# Substitutions in a nanobody against an M67 family peptidase

The target is a bacterial M67 family peptidase.

Target sequence: MPDALWLSPAHLDAIIEHARIHKPLEACGILAGDGEGRVREVFLMDNAEHSPTLYMMDSREQFRVFDEIDREGLELVAIFHSHPHSPAVPSPRDCELAFYPDALYLIVSLMDEQPDCHAYRIVDNQVEEAEIVVTGEDELP

Starting nanobody, numbered sequentially along the chain: QVQLQESGGGLVQAGGSLRLSCAVSGITEIIDLYYWYRQAPGKQRELVAIINVFGAAKYADSAKGRFTISRDNTKNTVYLQMDNLKPEDTAVYYCNAELGSDEYWGQGTQVTVSS

All structures here, and every gain, loss or lack of change in binding, are computed estimates rather than measurements.

## Trial 1

True or false: Asp32 to Asn with Gly100 to Ile strengthens predicted binding. The binder's Asp32 (CDR1) touches target Met56 and hydrogen-bonds to target Ser59. Its Gly100 (CDR3) grazes target Ala48 and Glu49.

Prediction: True, binding improves, and this becomes the working design. Asn32 keeps the old contacts and adds a hydrogen bond to the backbone of target Met57, plausibly because an amide can donate where a carboxylate cannot. Ile100 rests against target Ala48 and Met56, while binder Tyr35 loses its hydrogen bond to target Arg93. Either substitution could be responsible for the gain.

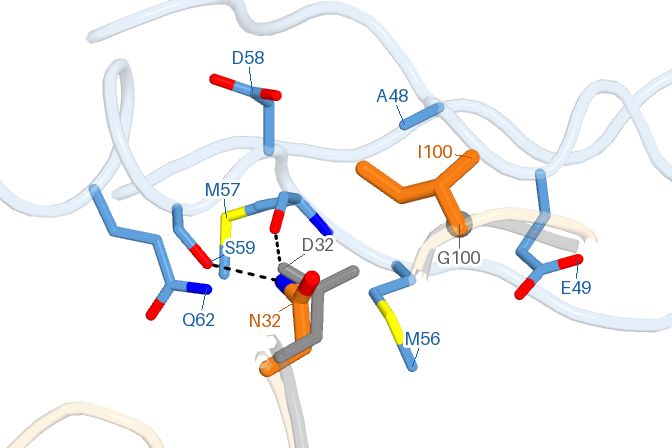
Asp32 to Asn and Gly100 to Ile, old side chains gray and new ones orange, with target residues including Ala48, Met56, Met57 and Ser59 in blue. Only one of the repeated predictions is pictured each time, with dashes for its possible hydrogen bonds; the text goes by what most predictions agree on, which may be fewer bonds.

## Trial 2

Does Asn52 to Tyr with Glu98 to Ser weaken or strengthen predicted binding? Binder Asn52 (CDR2) lies against target Phe99 and hydrogen-bonds to target Tyr100. Binder Glu98 (CDR3) forms a salt bridge with the target's Arg93, touches its Met56 and sits near its like-charged Glu49.

Prediction: It weakens binding greatly, and the working design stays. The complex cannot be modelled reliably. Tyrosine may be too bulky here, and serine cannot form the salt bridge.

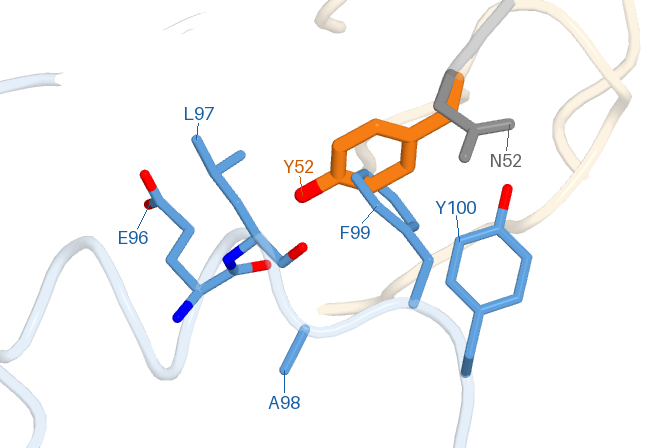
Asn52 to Tyr, overlaid on the working design's pose, near target Phe99 and Tyr100.

## Trial 3

Could Ile51 to Leu with Ala57 to Val give a tighter predicted hold? Both binder residues lie in CDR2 and only brush target Phe99.

Prediction: No, a looser hold, so neither is kept. Leu51 has no lasting target contact, and Val57 remains peripheral. Binder Ile30 gains contact with target Ser59, while binder Asn32 loses its bond to the target's Met57 backbone. These distant changes suggest a small shift in how the binder sits.

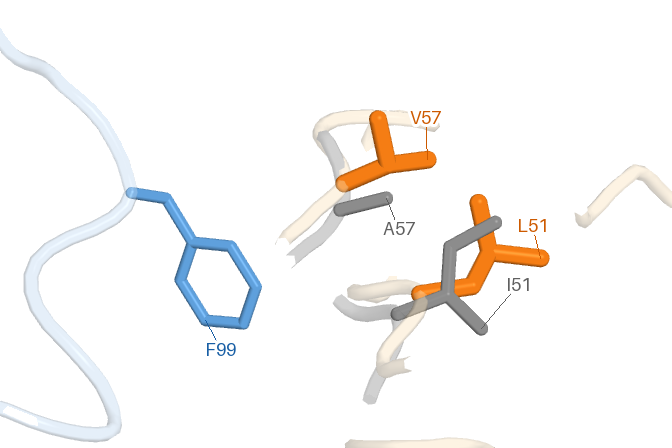
Ile51 to Leu and Ala57 to Val beside target Phe99.

## Trial 4

Does Ile51 to Tyr with Ala57 to Asp represent an improvement in predicted binding? These are the same binder positions at the fringe of target Phe99.

Prediction: No, a large regression, and the working design stands. No dependable binding arrangement emerges. Position 51 usually faces a nanobody's core, so a large ring there might distort CDR2, though Asp57 could also contribute.

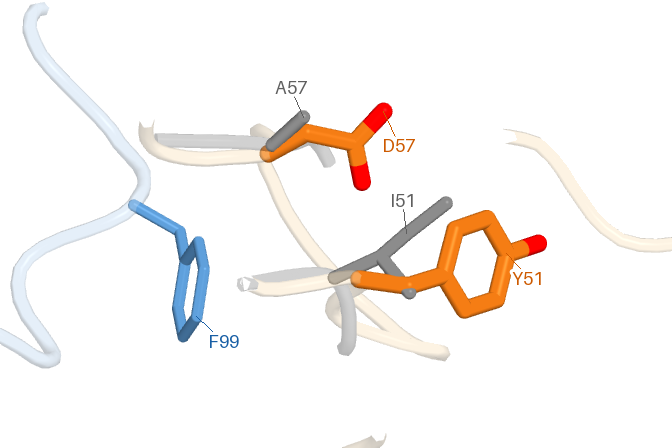
Ile51 to Tyr and Ala57 to Asp, overlaid on the working design's pose, near target Phe99.

## Trial 5

What's the likely effect of Ala57 to Leu with Lys58 to Tyr? Beside the peripheral Ala57, binder Lys58 (CDR2) hydrogen-bonds to the target's Asn125 and its Cys95 and Glu96 backbone, and lies along its Glu96 and Phe99.

Prediction: Likely a large loss in binding, so both are dropped. The binder's placement becomes uncertain. Lysine's flexible, positive tip suits backbone oxygens at a helix end, a role tyrosine probably cannot fill. Leu57 may add to the loss.

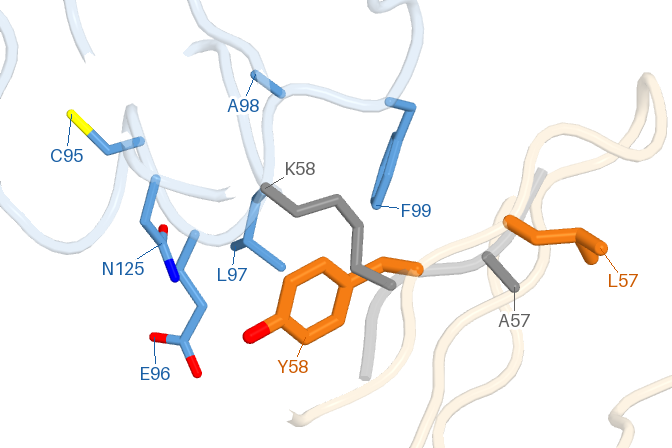
Ala57 to Leu and Lys58 to Tyr near target Cys95, Glu96, Phe99 and Asn125.

## Trial 6

True or false: Ile31 to Leu with Ala57 to Ile strengthens predicted binding. Binder Ile31 (CDR1) skims target Ser59, as binder Ala57 does target Phe99.

Prediction: False; binding gets much weaker, and neither is adopted. Both new residues stay marginal, and binder Ala56 gains contact with target Tyr100. The contacts do not explain the drop, though every variant enlarging Ala57 has fared worse.

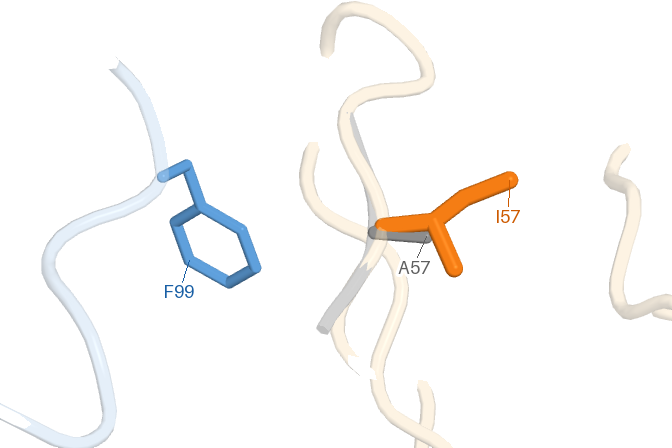
Ala57 to Ile beside target Phe99.

## Trial 7

Does Ala56 to Ile with Glu98 to Asp weaken or strengthen predicted binding? Binder Ala56 (CDR2) touches target Phe99. Binder Glu98 pairs with the target's Arg93, against its Met56 and near its Glu49.

Prediction: It strengthens binding, and both enter the working design. Ile56 reaches target Phe99 and Tyr100, probably covering more aromatic surface. Asp98 keeps the salt bridge, still near target Glu49, but leaves target Met56. Binder Tyr35 regains its bond to target Arg93, while binder Lys58 releases target Asn125. Neither substitution can be credited alone.

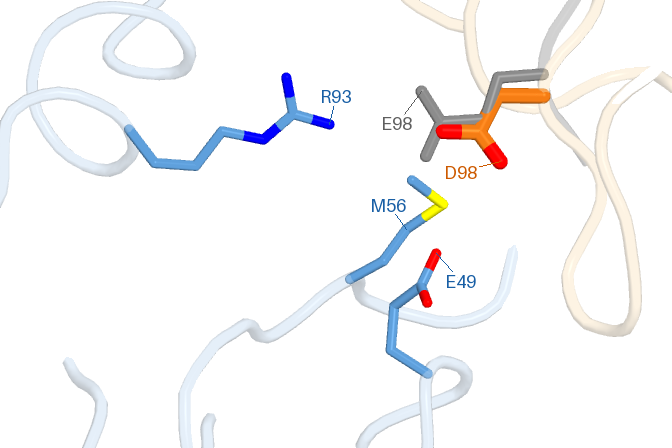
Glu98 to Asp among target Glu49, Met56 and Arg93.

## Trial 8

Could Leu33 to Tyr with Tyr35 to Asp give a tighter predicted hold? In CDR1, binder Leu33 nestles against target Met56 and Phe99, and binder Tyr35 hydrogen-bonds to target Arg93.

Prediction: No, a looser hold, leaving the working design unchanged. Tyr33 additionally touches target Leu97, and binder Ile100 meets target Asp58, but binder Ile50 loses target Glu96. Asp35 makes no stable contact: despite its complementary charge, it seems too short to reach the arginine.

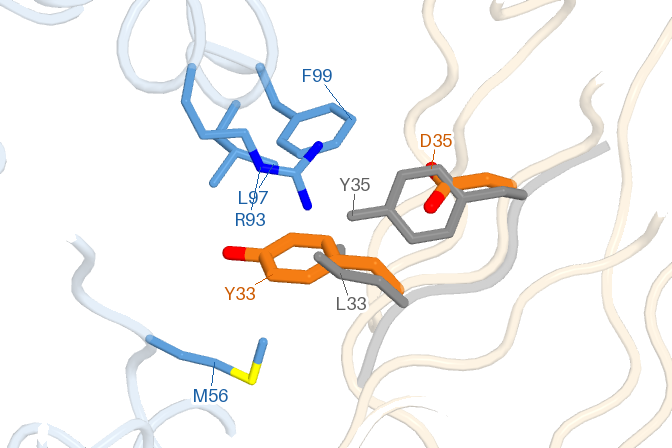
Leu33 to Tyr and Tyr35 to Asp near target Met56, Arg93, Leu97 and Phe99.

## Trial 9

Does Ile51 to Phe with Ile100 to Phe represent an improvement in predicted binding? Binder Ile51 grazes target Phe99, and binder Ile100 leans on target Ala48.

Prediction: No, a large regression, so both are discarded. Phe100 still meets only target Ala48, and Phe51 has no persistent target contact. Binder Ile30 picks up target Ser59, while binder Asn52 loses its bond to target Tyr100, consistent with a ring at position 51 disturbing CDR2.

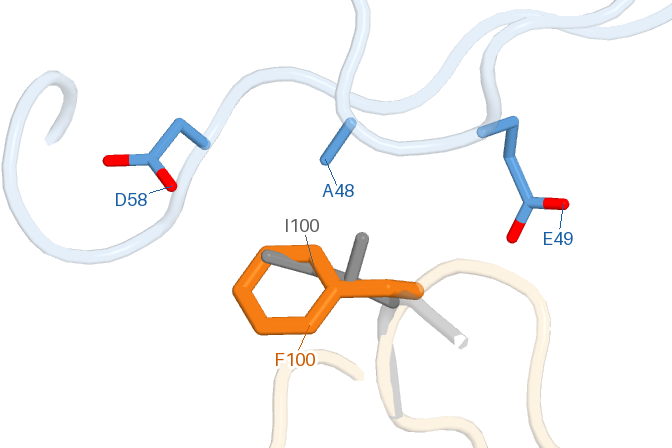
Ile100 to Phe near target Ala48, Glu49 and Asp58.

## Trial 10

What's the likely effect of Ile51 to Tyr with Asp98 to Glu? Binder Ile51 borders target Phe99, and binder Asp98 bridges to target Arg93 near target Glu49.

Prediction: Likely a large loss in binding; the working design remains. Glu98 keeps the bridge and regains target Met56, while Tyr51 does not engage the target. Again binder Ile30 gains target Ser59 and binder Asn52 loses its bond to target Tyr100. Since earlier working designs tolerated Glu98, Tyr51 is the likelier cause.

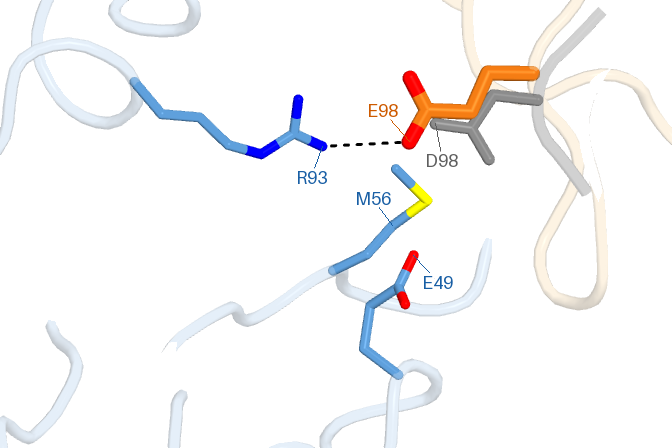
Asp98 to Glu among target Glu49, Met56 and Arg93.

## Trial 11

True or false: Asn52 to Gln with Val53 to His strengthens predicted binding. In CDR2, binder Asn52 touches target Phe99 and bonds to target Tyr100, while binder Val53 rests on target Phe63.

Prediction: False; binding gets far weaker, and neither carries forward. The modelled complex is too uncertain to assign contacts. Glutamine's extra length may misplace the amide, and histidine may be too large and polar for valine's spot.

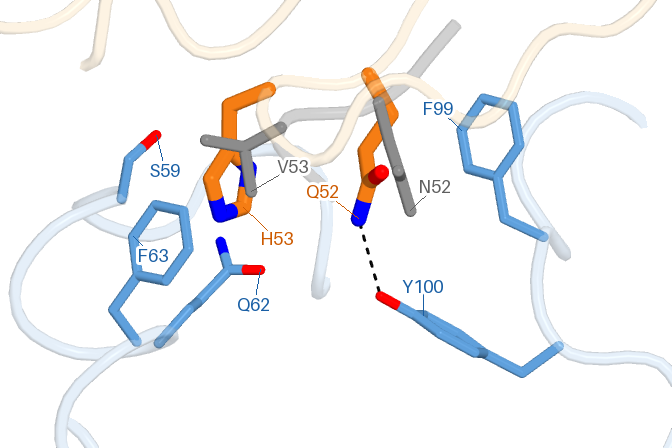
Asn52 to Gln and Val53 to His near target Phe63, Phe99 and Tyr100.

## Trial 12

Does Ile100 to Gly with Ser101 to Asp weaken or strengthen predicted binding? In CDR3, binder Ile100 contacts target Ala48, while binder Ser101 has no regular partner.

Prediction: It strengthens binding, giving a new working design. Asp101 forms a backbone-to-backbone hydrogen bond with target Ala48, and both touches and hydrogen-bonds to target His50. The restored Gly100 only skims the target, but its flexibility may let Asp101 settle into place. Binder Ile50 gains target Leu97, and binder Asp98 gains target Met56.

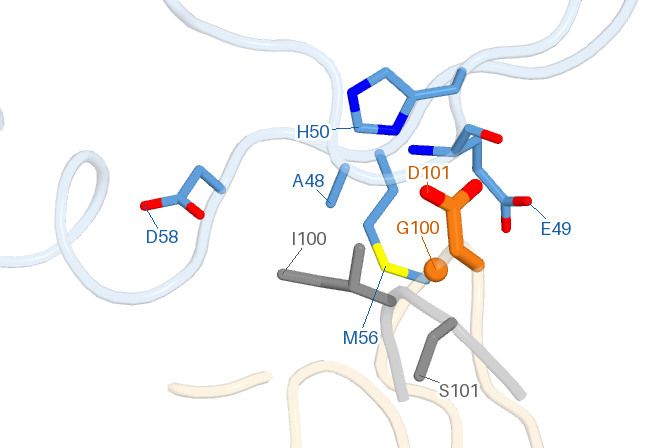
Ile100 to Gly and Ser101 to Asp near target Ala48, Glu49 and His50.

## Trial 13

Could Val53 to Tyr with Asp98 to Leu give a tighter predicted hold? Binder Val53 sits against target Gln62 and Phe63. Binder Asp98 pairs with the target's Arg93, touches its Met56 and neighbors its Glu49.

Prediction: No, a much looser hold, so neither is retained. Tyr53 meets target Ser59 instead, and Leu98 keeps only target Met56. Binder Ile30 loses target Phe63, and binder Leu33 and Ile50 lose target Leu97. Relief from the nearby negative charge apparently cannot offset losing the salt bridge and these hydrophobic contacts.

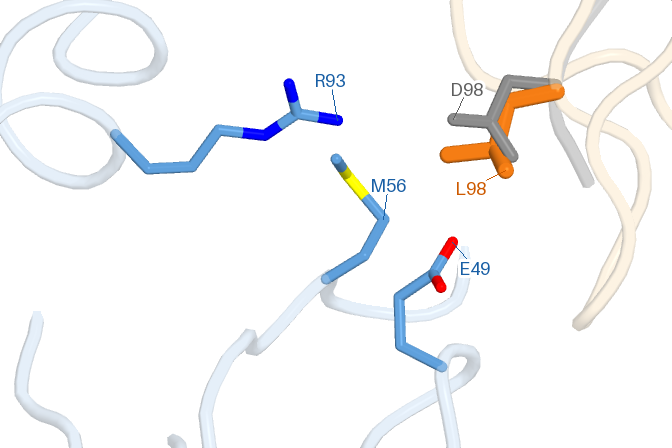
Asp98 to Leu among target Glu49, Met56 and Arg93.

## Trial 14

Does Ile30 to Glu with Phe54 to Tyr represent an improvement in predicted binding? Binder Ile30 (CDR1) touches target Phe63, and binder Phe54 (CDR2) covers target Gln62, Phe63 and Phe66.

Prediction: No, a large regression, and the working design holds. Glu30 still meets target Phe63. Tyr54 keeps both phenylalanines and hydrogen-bonds to the target's Gln62 backbone. However, binder Val53 loses target Gln62, and binder Asp98 loses its salt bridge. Burying polar groups against this hydrophobic patch may be costly.

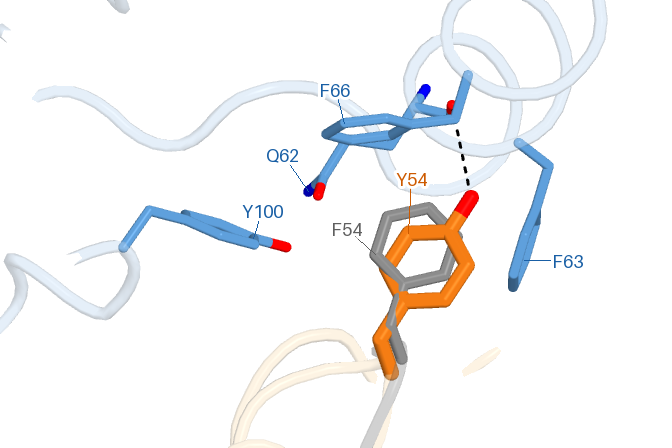
Phe54 to Tyr near target Gln62, Phe63 and Phe66.

## Trial 15

What's the likely effect of Val53 to Tyr with Asp101 to Glu? Binder Val53 contacts target Gln62 and Phe63, while binder Asp101 hydrogen-bonds to target Ala48 and His50.

Prediction: Likely a loss in binding, so both are set aside. Glu101 keeps the backbone bond and still touches target His50, but no longer hydrogen-bonds to it, perhaps being too long. Tyr53 again moves to target Ser59 and may push CDR1 aside: binder Ile30 trades target Phe63 for Arg60, binder Asn32 trades the target's Met57 backbone for that of Ser59, and binder Leu33 loses target Leu97.

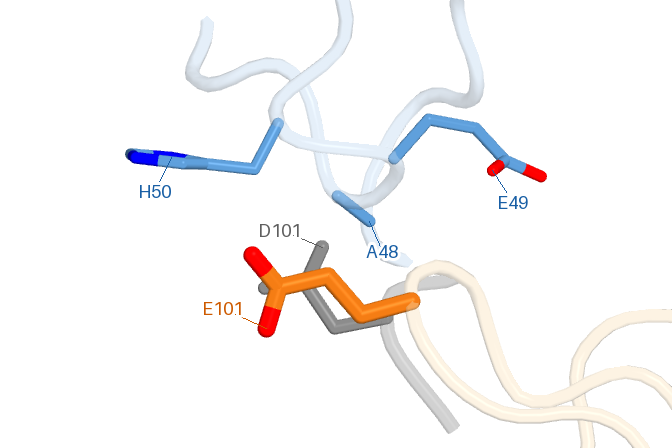
Asp101 to Glu near target Ala48, Glu49 and His50.

## What does this target want from a binder?

The best design comes from trial 12 and carries Asp32 to Asn, Ala56 to Ile, Glu98 to Asp and Ser101 to Asp. It is predicted to bind far better than the start, with a confidently modelled interface.

Final sequence: QVQLQESGGGLVQAGGSLRLSCAVSGITEIINLYYWYRQAPGKQRELVAIINVFGIAKYADSAKGRFTISRDNTKNTVYLQMDNLKPEDTAVYYCNADLGDDEYWGQGTQVTVSS

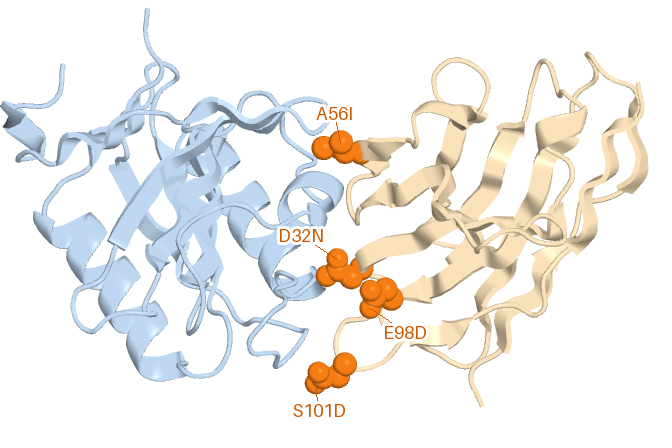
The final complex, target pale blue and binder pale orange, with side chains that differ from the start as orange spheres.

The predictions favor hydrophobic cover for two target patches. Binder Ile30, Val53 and Phe54 gather around target Phe63, while binder Leu33, Ile50 and Ile56 surround target Phe99.

They also favor polar groups of the right reach. Binder Asn32 bonds to target Met57 and Ser59, binder Asn52 to target Tyr100, and binder Lys58 to the backbone of target Cys95, Glu96 and Ala98. Binder Tyr35 and Asp98 hold target Arg93, binder Asp101 engages target Ala48 and His50, and the binder's framework Lys64 pairs with target Asp124.

Because substitutions came in pairs, individual effects remain inferences. Still, the predictions argue against replacing the binder's Ile51 or Lys58, enlarging its residues 52, 53 or 57, removing the acid at 98, or adding polarity against target Phe63.